# Reading a Nanobody Interface, One Edit at a Time

The target is a DUF4252 domain-containing protein from Ekhidna sp.; the sequence may be one domain of it.

Target sequence: MKKFVLTVMILSITSLAFSQQVVSKYMDKYESDETFTKVSVSSKMFSLFSEMEGSEEDEKLFYDITSKLKGMKVIASEKVSSPKEMYDGAVSDVEKAGFEELMTVKDAEENVKISIREKGGIIEELILVAGGKEKFAMVSIYGEIDLKQISKLASLMRVNQLKYLENIDKAID

The binder is a nanobody, numbered sequentially along the chain shown, not by an antibody scheme.

Starting design: QVQLVESGGGLVQAEGSLRLSCLVSGDVFAVGVLGWYRQAPGKQREFVARINFFGDTDYADSVRGRFTISKDNSKKTLYLQMGSLQPEDTAVYYCRLFFYRSYWGQGTQVTVSS

Backbone model:
């Protein structure tokens, strides 16, 4: 009975500790590297958004879109010497973490991969990995994710790399 | 607490150049949508240029090819290089950062004399 209770507690703790684990690994790895920008928006901050009223249209839209989100983490740099190697490594780490590829876009200027992880039929995390000339970015969005709302958020934040999500709704019809 | 402080405005002759800077306090600088807007007397504030966290840029048609937006994440500074200035570019220029909220600077005056 004591061993079973301890096992259940360990499994519960490890489950919570693995949220956004891939991007957190990268934020930790580059913690002291000033060429990388690292931003984390907590679940507490998102809960405050749901209680706020924006004075501008962009603010109102942002708060509405983010009402079911519980975390966002960004690591990015515009001074990466080996962006392709970093991109390939990050994509591999995302795959090993059990994410399913949603979309890959490759052109002359950049590679972009969007991957998701579902739990109980709900998309719980979306990860974007982008690599270009001297650039690298990884974005993790965690919570109850609706791809249509993520597409609207991407448009609001002028993230051109997520523009392809706008076509998913049309392709399914 | 995010604060934006513009600098670099002033008086310049037509066809001249100016470089505006916007120093931003706060970690959201690198991931927000950063931009420049301007307001001439008696007119509505209008979009000039913006840049996102990937470095993608967008310009108003009236300044495309003459103005260049850029940023330096390590210095948390947004720039606007303005070239081929005309009297019609006379305005108060504001920097903006948007992430979860809009933050605006107090503005810097640019005056282009003929």
């Amino acid at each position: 009975m004591k061993k079973f209770v301890l096992t259940v507690m360990i499994l519960s703790i490890t489950s919570l500790a693995f949220s956004q684990q891939v991007v957190s690994k990268y934020m930790d790895k580059y913690e002291s590297d000033e060429t990388f920008t690292k931003v984390s928006v907590s679940s507490k901050m998102f809960s405050l958004f749901s209680e706020m009223e924006g004075s501008e249209e962009d603010e109102k839209l942002f708060y509405d879109i983010t009402s079911k989100l519980k975390g966002m983490k960004v690591i990015a740099s515009e001074k990466v010497s080996s962006p392709k190697e970093m991109y390939d490594g990050a994509v591999s780490d995302v795959e090993k973490a059990g994410f399913e590829e949603l979309m890959t876009v490759k052109d002359a200027e950049e590679n972009v991969k969007i991957s998701i992880r579902e739990k109980g039929g709900i998309i719980e995390e979306l990860i974007l990995v982008a690599g270009g000339k001297e650039k690298f970015a990884m974005v993790s969005i965690y919570g109850e994710i609706d791809l249509k709302q993520i597409s609207k958020l991407a448009s609001l934040m002028r993230v051109n790399q997520l523009k392809y999500l706008e076509n998913i709704d049309k392709a399914i019809d | 607490q995010v604060q934006l402080v513009e600098s670099g405005g002033g008086l310049v002759q037509a066809e001249g150049s100016l470089r505006l800077s916007c120093l931003v306090s706060g970690d959201v600088f690198a991931v927000g949508v950063l931009g420049w807007y301007r307001q001439a007397p008696g007119k509505q504030r209008e979009f000039v240029a913006r840049i996102n966290f990937f470095g993608d840029t967008d310009y108003a048609d009236s300044v495309r090819g003459r103005f260049t937006i850029s940023k330096d994440n390590s210095k948390k500074t947004l720039y606007l290089q303005m070239g081929s200035l005309q009297p019609e570019d006379t305005a108060v220029y504001y920097c903006r950062l948007f992430f979860y909220r809009s933050y605006w600077g107090q503005g810097t005056q640019v005056t282009v004399s003929s």

How does this design sit? In its modelled pose, all three CDR loops touch the target. Val31 in CDR1 packs on the target's Val39, and Val33 on Met157 and Arg158. In CDR2, Asn52 hydrogen-bonds through its side chain to the backbone of Arg158, while Phe53 and Phe54 lie on a greasy strand surface around Ala137 and Val139. CDR3 brings Phe98, Phe99 and Tyr100 to a nonpolar patch that includes Phe49, Phe62 and Met157, and Arg96 forms salt bridges with the target's Glu56 and Asp58. Both structures and outcomes here are computed: each change in binding is a prediction, and none has been measured.

Each mutant is compared with the running best, which at first is the starting design.

## 1. Arg101Ile

Q: Arg101 sits in CDR3. What happens when a long, positive side chain becomes a shorter, greasy one?

A: The edit is computed to be neutral, so the starting design remains the running best. Arg101 packs on the target's Glu59; Ile101 packs on Met52 instead. The whole pose shifts, and Arg96 trades its salt bridge with Glu56 for one with Glu59. These exchanges may roughly cancel.

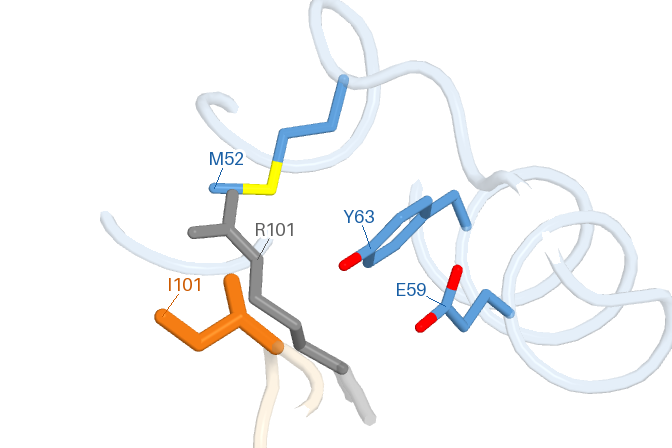
Arg101Ile in close-up, with the old side chain gray, the new one orange, and the target's Met52, Glu59 and Tyr63 blue. Each close-up shows one of several predicted models, with close polar atoms joined by dashes; the text goes by what most predictions agree on, which may be fewer bonds.

## 2. Asp27Leu

Q: Asp27 is in CDR1. Does swapping its negative charge for a nonpolar side chain matter?

A: Predicted binding stays about level, and the running best is unchanged. Neither Asp27 nor Leu27 makes a steady contact with the target, which probably explains why so drastic a change in chemistry counts for so little.

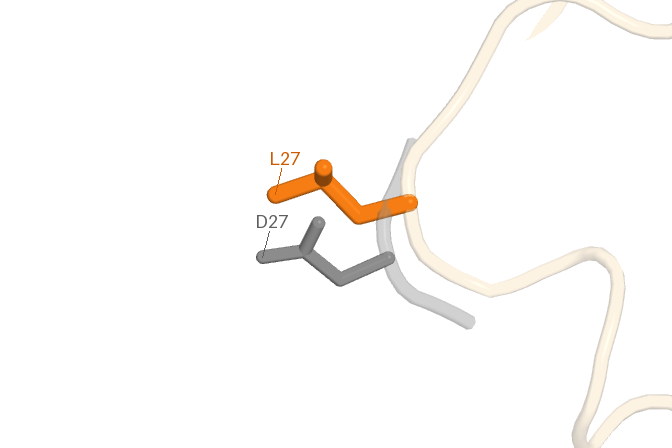
Asp27Leu in close-up, with no target residue near enough to be drawn.

## 3. Val33Tyr

Q: Val33, also in CDR1, is small and nonpolar. What if it becomes a large aromatic residue with a hydroxyl?

A: The edit is predicted to diminish binding, and it is not kept. Val33 packs on the target's Met157 and Arg158, but the mutant's pose is too uncertain to say what Tyr33 touches. The added bulk may simply not fit here.

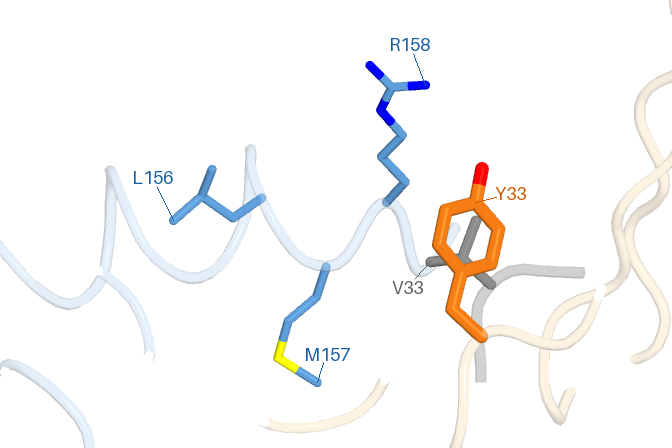
Val33Tyr in close-up, with the target's Leu156, Met157 and Arg158.

## 4. Asp58Glu

Q: The binder's own Asp58 is in CDR2. Can lengthening an acid by one carbon, with its charge unchanged, make a difference?

A: The edit is computed to be favorable, and the mutant becomes the running best. Asp58 has no steady contact with the target, whereas Glu58 just reaches Arg158. A longer acid probably brings its negative charge nearer to that positive one, though the contact is slight.

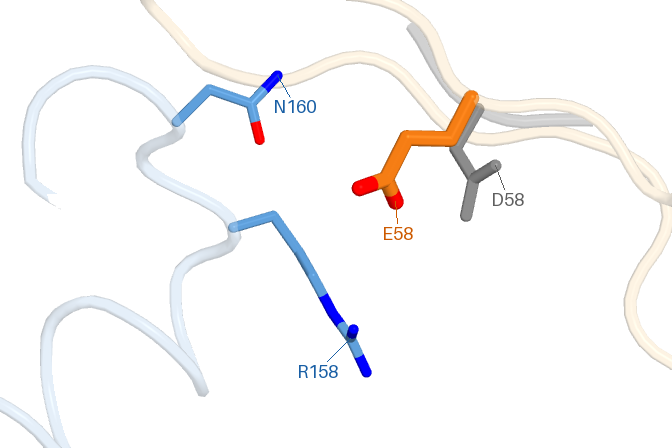
Asp58Glu in close-up, with the target's Arg158 and Asn160.

## 5. Phe99Ser

Q: Phe99 is in CDR3. What follows when a large aromatic ring gives way to a small, polar side chain?

A: The modelled interaction gets much weaker, and the edit is dropped. Phe99 packs on the target's Val41, Met72 and Met157, all nonpolar. The mutant has no reliable pose, so its new contacts are unknown, but serine is likely too small and too polar to replace the ring.

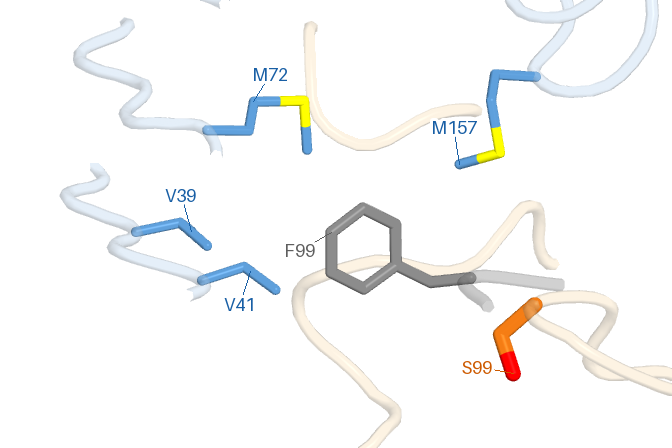
Phe99Ser in close-up, with the target's Val39, Val41, Met72 and Met157.

## 6. Arg101Ile

Q: The first edit returns, now on a running best that carries Glu58. Does the same swap in CDR3 give the same answer?

A: No: this time it is computed to be unfavorable, and the running best stands. Arg101 makes only light contact with the target's Glu59 and Tyr63, and the pose with Ile101 is not dependable. Losing a positive charge beside Glu59 may contribute, but the contacts don't settle why the two results differ. The effect of an edit can depend on its background.

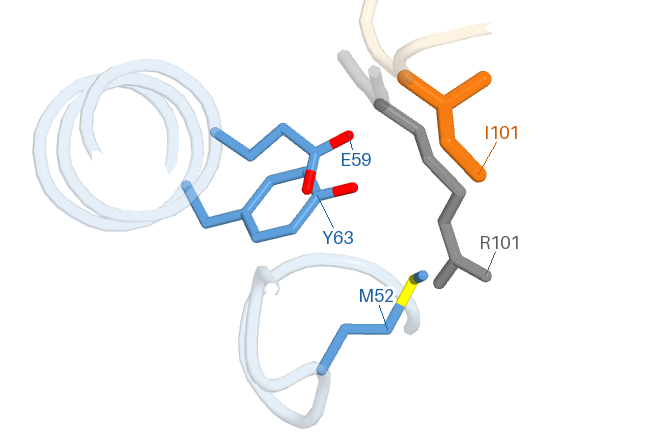
Arg101Ile on the later background, with the target's Met52, Glu59 and Tyr63.

## 7. Phe54Leu

Q: Phe54 is in CDR2. What does trading an aromatic ring for a smaller, still greasy side chain do?

A: The edit is predicted to boost binding, and Leu54 is carried forward. Phe54 packs on the target's Ala130, Lys135, Phe136, Ala137 and Gln161, and its backbone hydrogen-bonds to Lys135. Leu54 only brushes a similar surface, and nearby Asp56 no longer packs on Asn160. On contacts alone this looks like a loss, so they don't explain the gain.

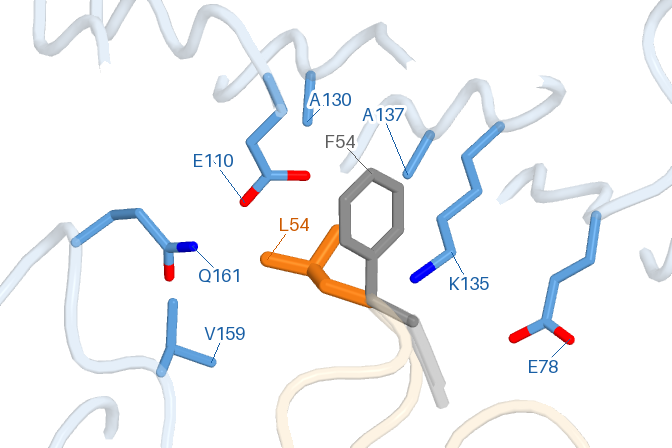
Phe54Leu in close-up, with the target's Glu78, Glu110, Ala130, Lys135, Ala137, Val159 and Gln161.

## 8. Phe53Met

Q: Next door in CDR2 is Phe53. How does a flexible, unbranched nonpolar side chain compare with the ring?

A: The two come out about even, and Phe53 stays in the running best. Phe53 packs on the target's Ala137, Val139 and Val159; Met53 lightly touches only the two valines. Elsewhere, Phe99 gains packing on Phe62, which may offset the thinner contact.

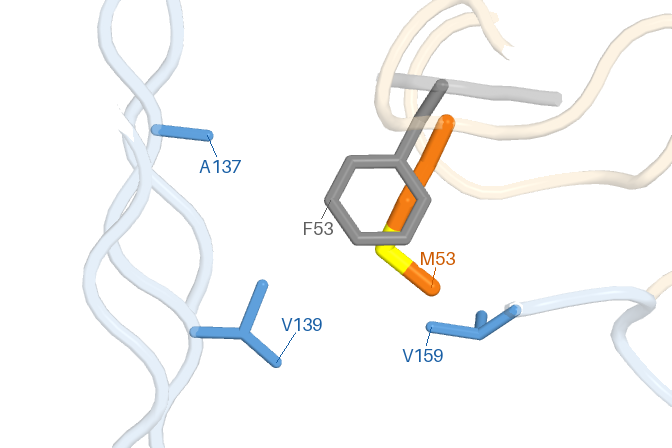
Phe53Met in close-up, with the target's Ala137, Val139 and Val159.

## 9. Asn52Asp

Q: Asn52 is in CDR2. Its amide becomes a negatively charged acid of nearly the same size. Is that a small change?

A: Not by the prediction: the edit is computed to be strongly unfavorable, and Asn52 stays. Its side chain packs on the target's Arg158 and hydrogen-bonds to that residue's backbone. The mutant gives no trustworthy pose. An acid near an arginine might sound attractive, but losing the amide's hydrogen bond may cost more.

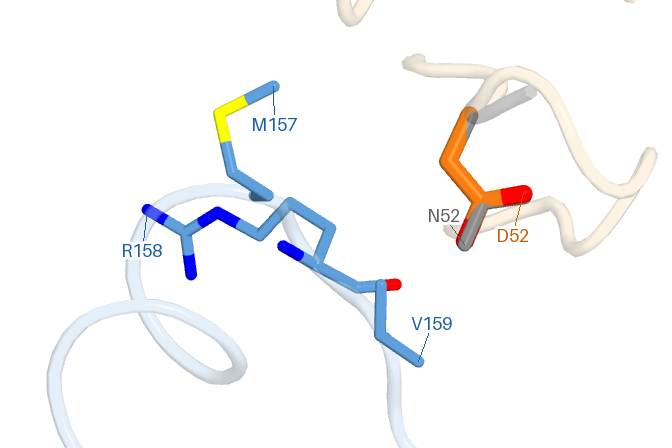
Asn52Asp laid onto the earlier design's pose, with the target's Met157, Arg158 and Val159.

## 10. Tyr100Gly

Q: Tyr100 is in CDR3. What if the whole side chain is removed?

A: The modelled interaction gets much stronger, and Gly100 joins the running best. Tyr100 packs on the target's Phe49 and Phe62, with a backbone hydrogen bond to Tyr63; Gly100 makes only faint contact with Phe49, Glu59 and Phe62. Meanwhile Phe99 gains packing on Phe46 and Phe49, and Val31 on Met72. There are losses too, including Arg96's salt bridge with the target's Asp58. A plausible reading is that removing the bulk makes room for Phe99.

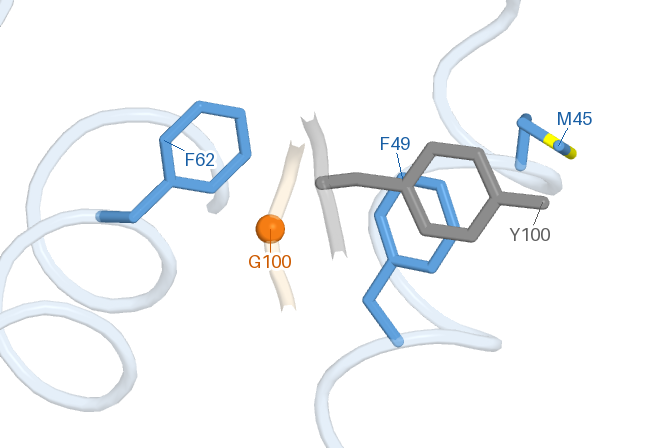
Tyr100Gly in close-up, with the target's Met45, Phe49 and Phe62.

## 11. Phe53Leu

Q: Back in CDR2, Phe53 is now swapped for leucine, which is smaller and branched. What does the prediction say?

A: The edit is predicted to boost binding, and Leu53 is kept. Phe53 packs on the target's Val139 and Val159; Leu53 touches both lightly, along with Val74. Neighboring Leu54 now packs on Leu128. The smaller side chain may let this greasy surface settle better, though the contact changes are modest.

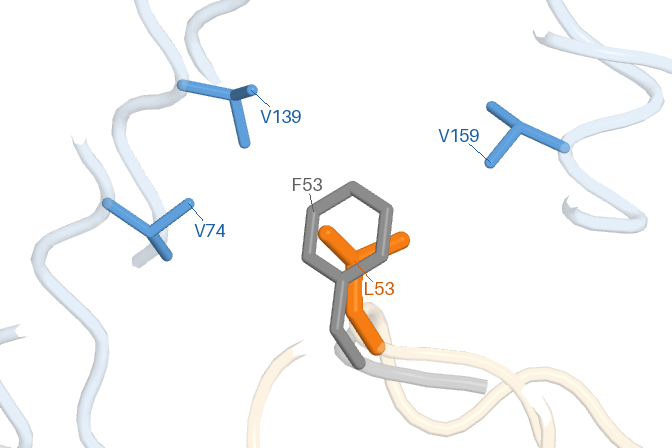
Phe53Leu in close-up, with the target's Val74, Val139 and Val159.

## 12. Asn52Ala

Q: What if Asn52 loses its amide without gaining a charge?

A: The edit is computed to be unfavorable, and the running best holds. Ala52 still packs on the target's Arg158, but the side-chain hydrogen bond to its backbone is gone. Asp56 gains a hydrogen bond to Asn160, while Arg101 loses one to Ser55. The missing amide is the likeliest cause.

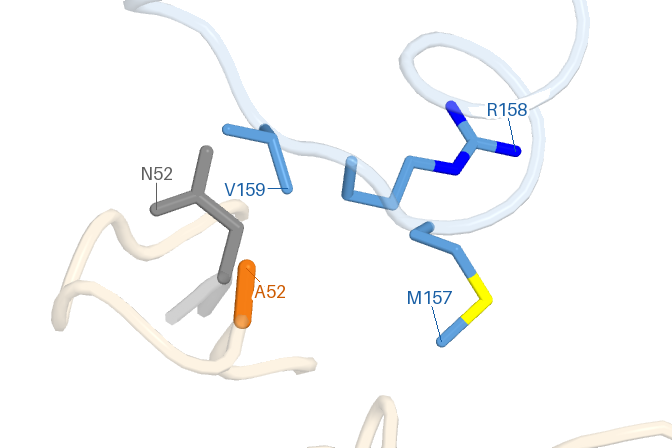
Asn52Ala in close-up, with the target's Met157, Arg158 and Val159.

## 13. Val31Ile

Q: Val31, in CDR1, grows by one carbon and stays greasy. Does the extra size help?

A: Binding is predicted to hold steady, so Val31 remains. It packs on the target's Val39, Met72 and Val74; Ile31 keeps the two valines but not Met72. Such similar side chains would be expected to behave alike.

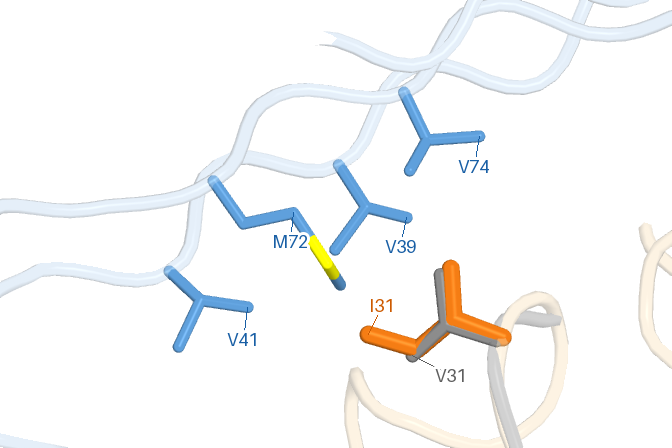
Val31Ile in close-up, with the target's Val39, Val41, Met72 and Val74.

## 14. Asn52Glu

Q: Position 52 now receives an acid longer than aspartate. Can the extra reach make a negative charge work beside Arg158?

A: The edit is predicted to diminish binding severely, and it is rejected. Glu52 still packs on the target's Arg158, but the hydrogen bond to that residue's backbone is lost. New contacts elsewhere, such as Leu53 on Val159, don't make up for it. As with alanine, the lost hydrogen bond is a reasonable suspect.

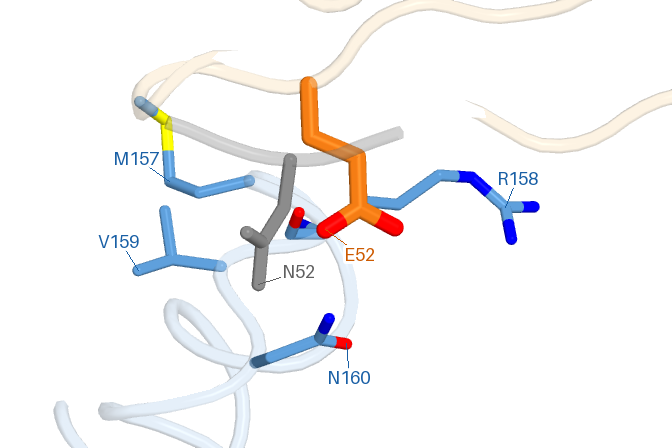
Asn52Glu in close-up, with the target's Met157, Arg158, Val159 and Asn160.

## 15. Val33Leu

Q: Val33 in CDR1 is tried with a slightly larger side chain, this time purely nonpolar. What changes?

A: Very little, according to the prediction, and the running best is unchanged. Leu33 packs on the target's Met157 and Arg158, just as Val33 does. Asn52 loses its packing on Arg158, and Phe99 its packing on Met157. The position seems to accept this modest growth.

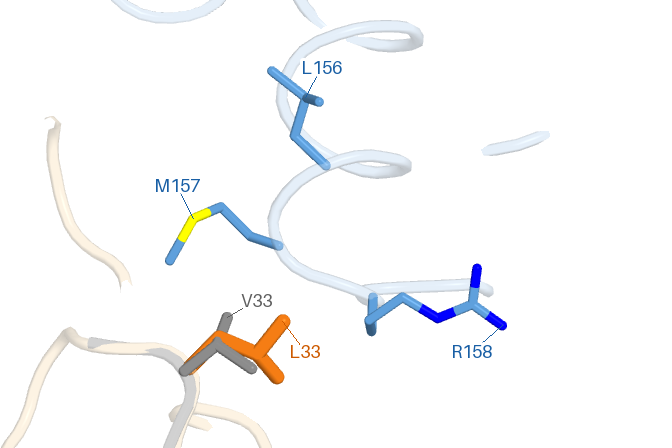
Val33Leu in close-up, with the target's Leu156, Met157 and Arg158.

## 16. Phe99Tyr

Q: Phe99 keeps its ring and gains only a hydroxyl. Is that a gentle edit?

A: It is computed to be highly unfavorable, and Phe99 stays. Phe99 packs on the target's Val41, Phe46, Phe49, Phe62, Met72 and Met157. Tyr99 keeps the three phenylalanines and adds a side-chain hydrogen bond to the backbone of Met45, but loses Val41 and both methionines. A polar hydroxyl probably suits such greasy surroundings poorly.

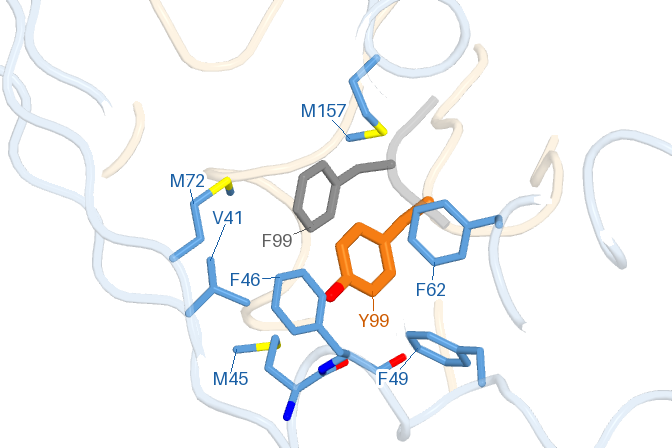
Phe99Tyr in close-up, with the target's Val41, Met45, Phe46, Phe49, Phe62, Met72 and Met157.

## 17. Arg101Asp

Q: Arg101, in CDR3, is now given the opposite charge. How does the target respond?

A: The modelled interaction gets weaker, and Arg101 is retained. Its side chain hydrogen-bonds to the backbone of the target's Phe49 and to Ser55, and packs on Phe49, Met52 and Glu59. Asp101 keeps only the packing on Met52 and sits near Glu59, where two negative charges would be expected to repel.

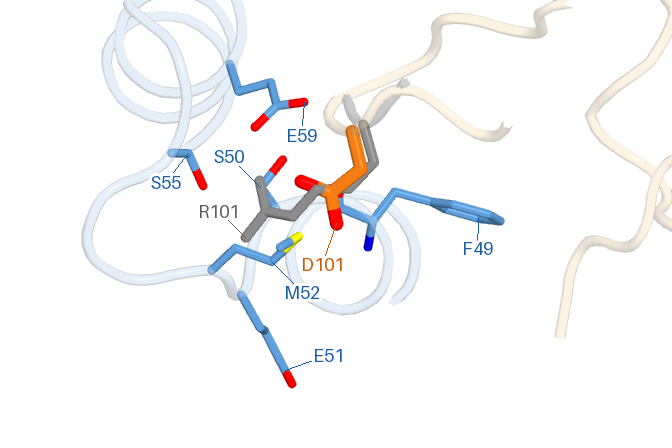
Arg101Asp in close-up, with the target's Phe49, Ser50, Glu51, Met52, Ser55 and Glu59.

## 18. Phe98Trp

Q: Phe98 is in CDR3. Does a still larger aromatic side chain improve on it?

A: Predicted binding barely moves, and Phe98 stays. Trp98 keeps the packing on the target's Asp58, Phe62 and Met157 and adds Leu156. However, Arg101 loses its hydrogen bond to Ser55, and Ser102 its backbone hydrogen bond to Glu59. Gains and losses may balance.

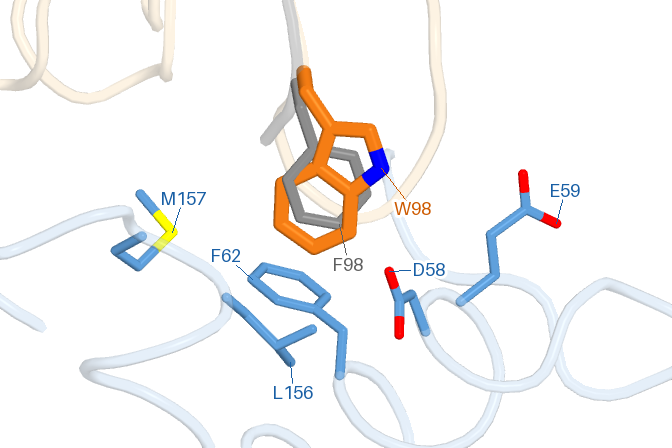
Phe98Trp in close-up, with the target's Asp58, Glu59, Phe62, Leu156 and Met157.

## The final design

The overall best is the running best after Phe53Leu. It combines Asp58Glu + Phe54Leu + Tyr100Gly + Phe53Leu, and its binding is predicted to be far stronger than that of the starting design.

Final design: QVQLVESGGGLVQAEGSLRLSCLVSGDVFAVGVLGWYRQAPGKQREFVARINLLGDTEYADSVRGRFTISKDNSKKTLYLQMGSLQPEDTAVYYCRLFFGRSYWGQGTQVTVSS

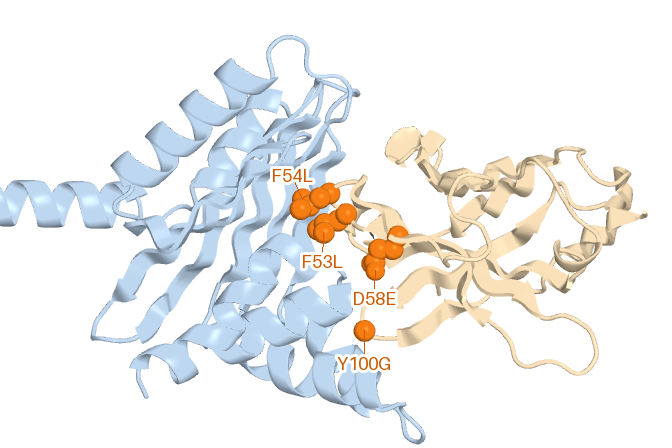
The whole final complex, with the target pale blue, the binder pale orange, and the side chains that differ from the start shown as orange spheres.

## What this target wants from a binder

The predictions favor a greasy center framed by a few polar contacts. Phe99 is the clearest anchor: it fills a nonpolar pocket, and both serine and tyrosine cost heavily, so a hydroxyl is best avoided there. Beside it, glycine at position 100 is strongly favored over tyrosine, the only alternative tried. Phe98 also serves well, with tryptophan no better.

At position 52, asparagine is favored for its hydrogen bond to the backbone of Arg158. Alanine is worse, and either acid is much worse. At position 58, by contrast, an acid suits: glutamate beats aspartate, and in the final model it forms a salt bridge with the target's Arg158.

Arg101 is favored near Glu59, where aspartate is unfavorable. Isoleucine is neutral in the starting design but worse once Glu58 is present, so that lesson depends on background. At 53 and 54, leucine is favored over phenylalanine, for reasons the contacts leave partly open. At 31 and 33, small nonpolar side chains suffice: slightly larger ones change little, but tyrosine at 33 is unfavorable. Position 27, which lacks steady contact, offers little to gain from the one swap tried.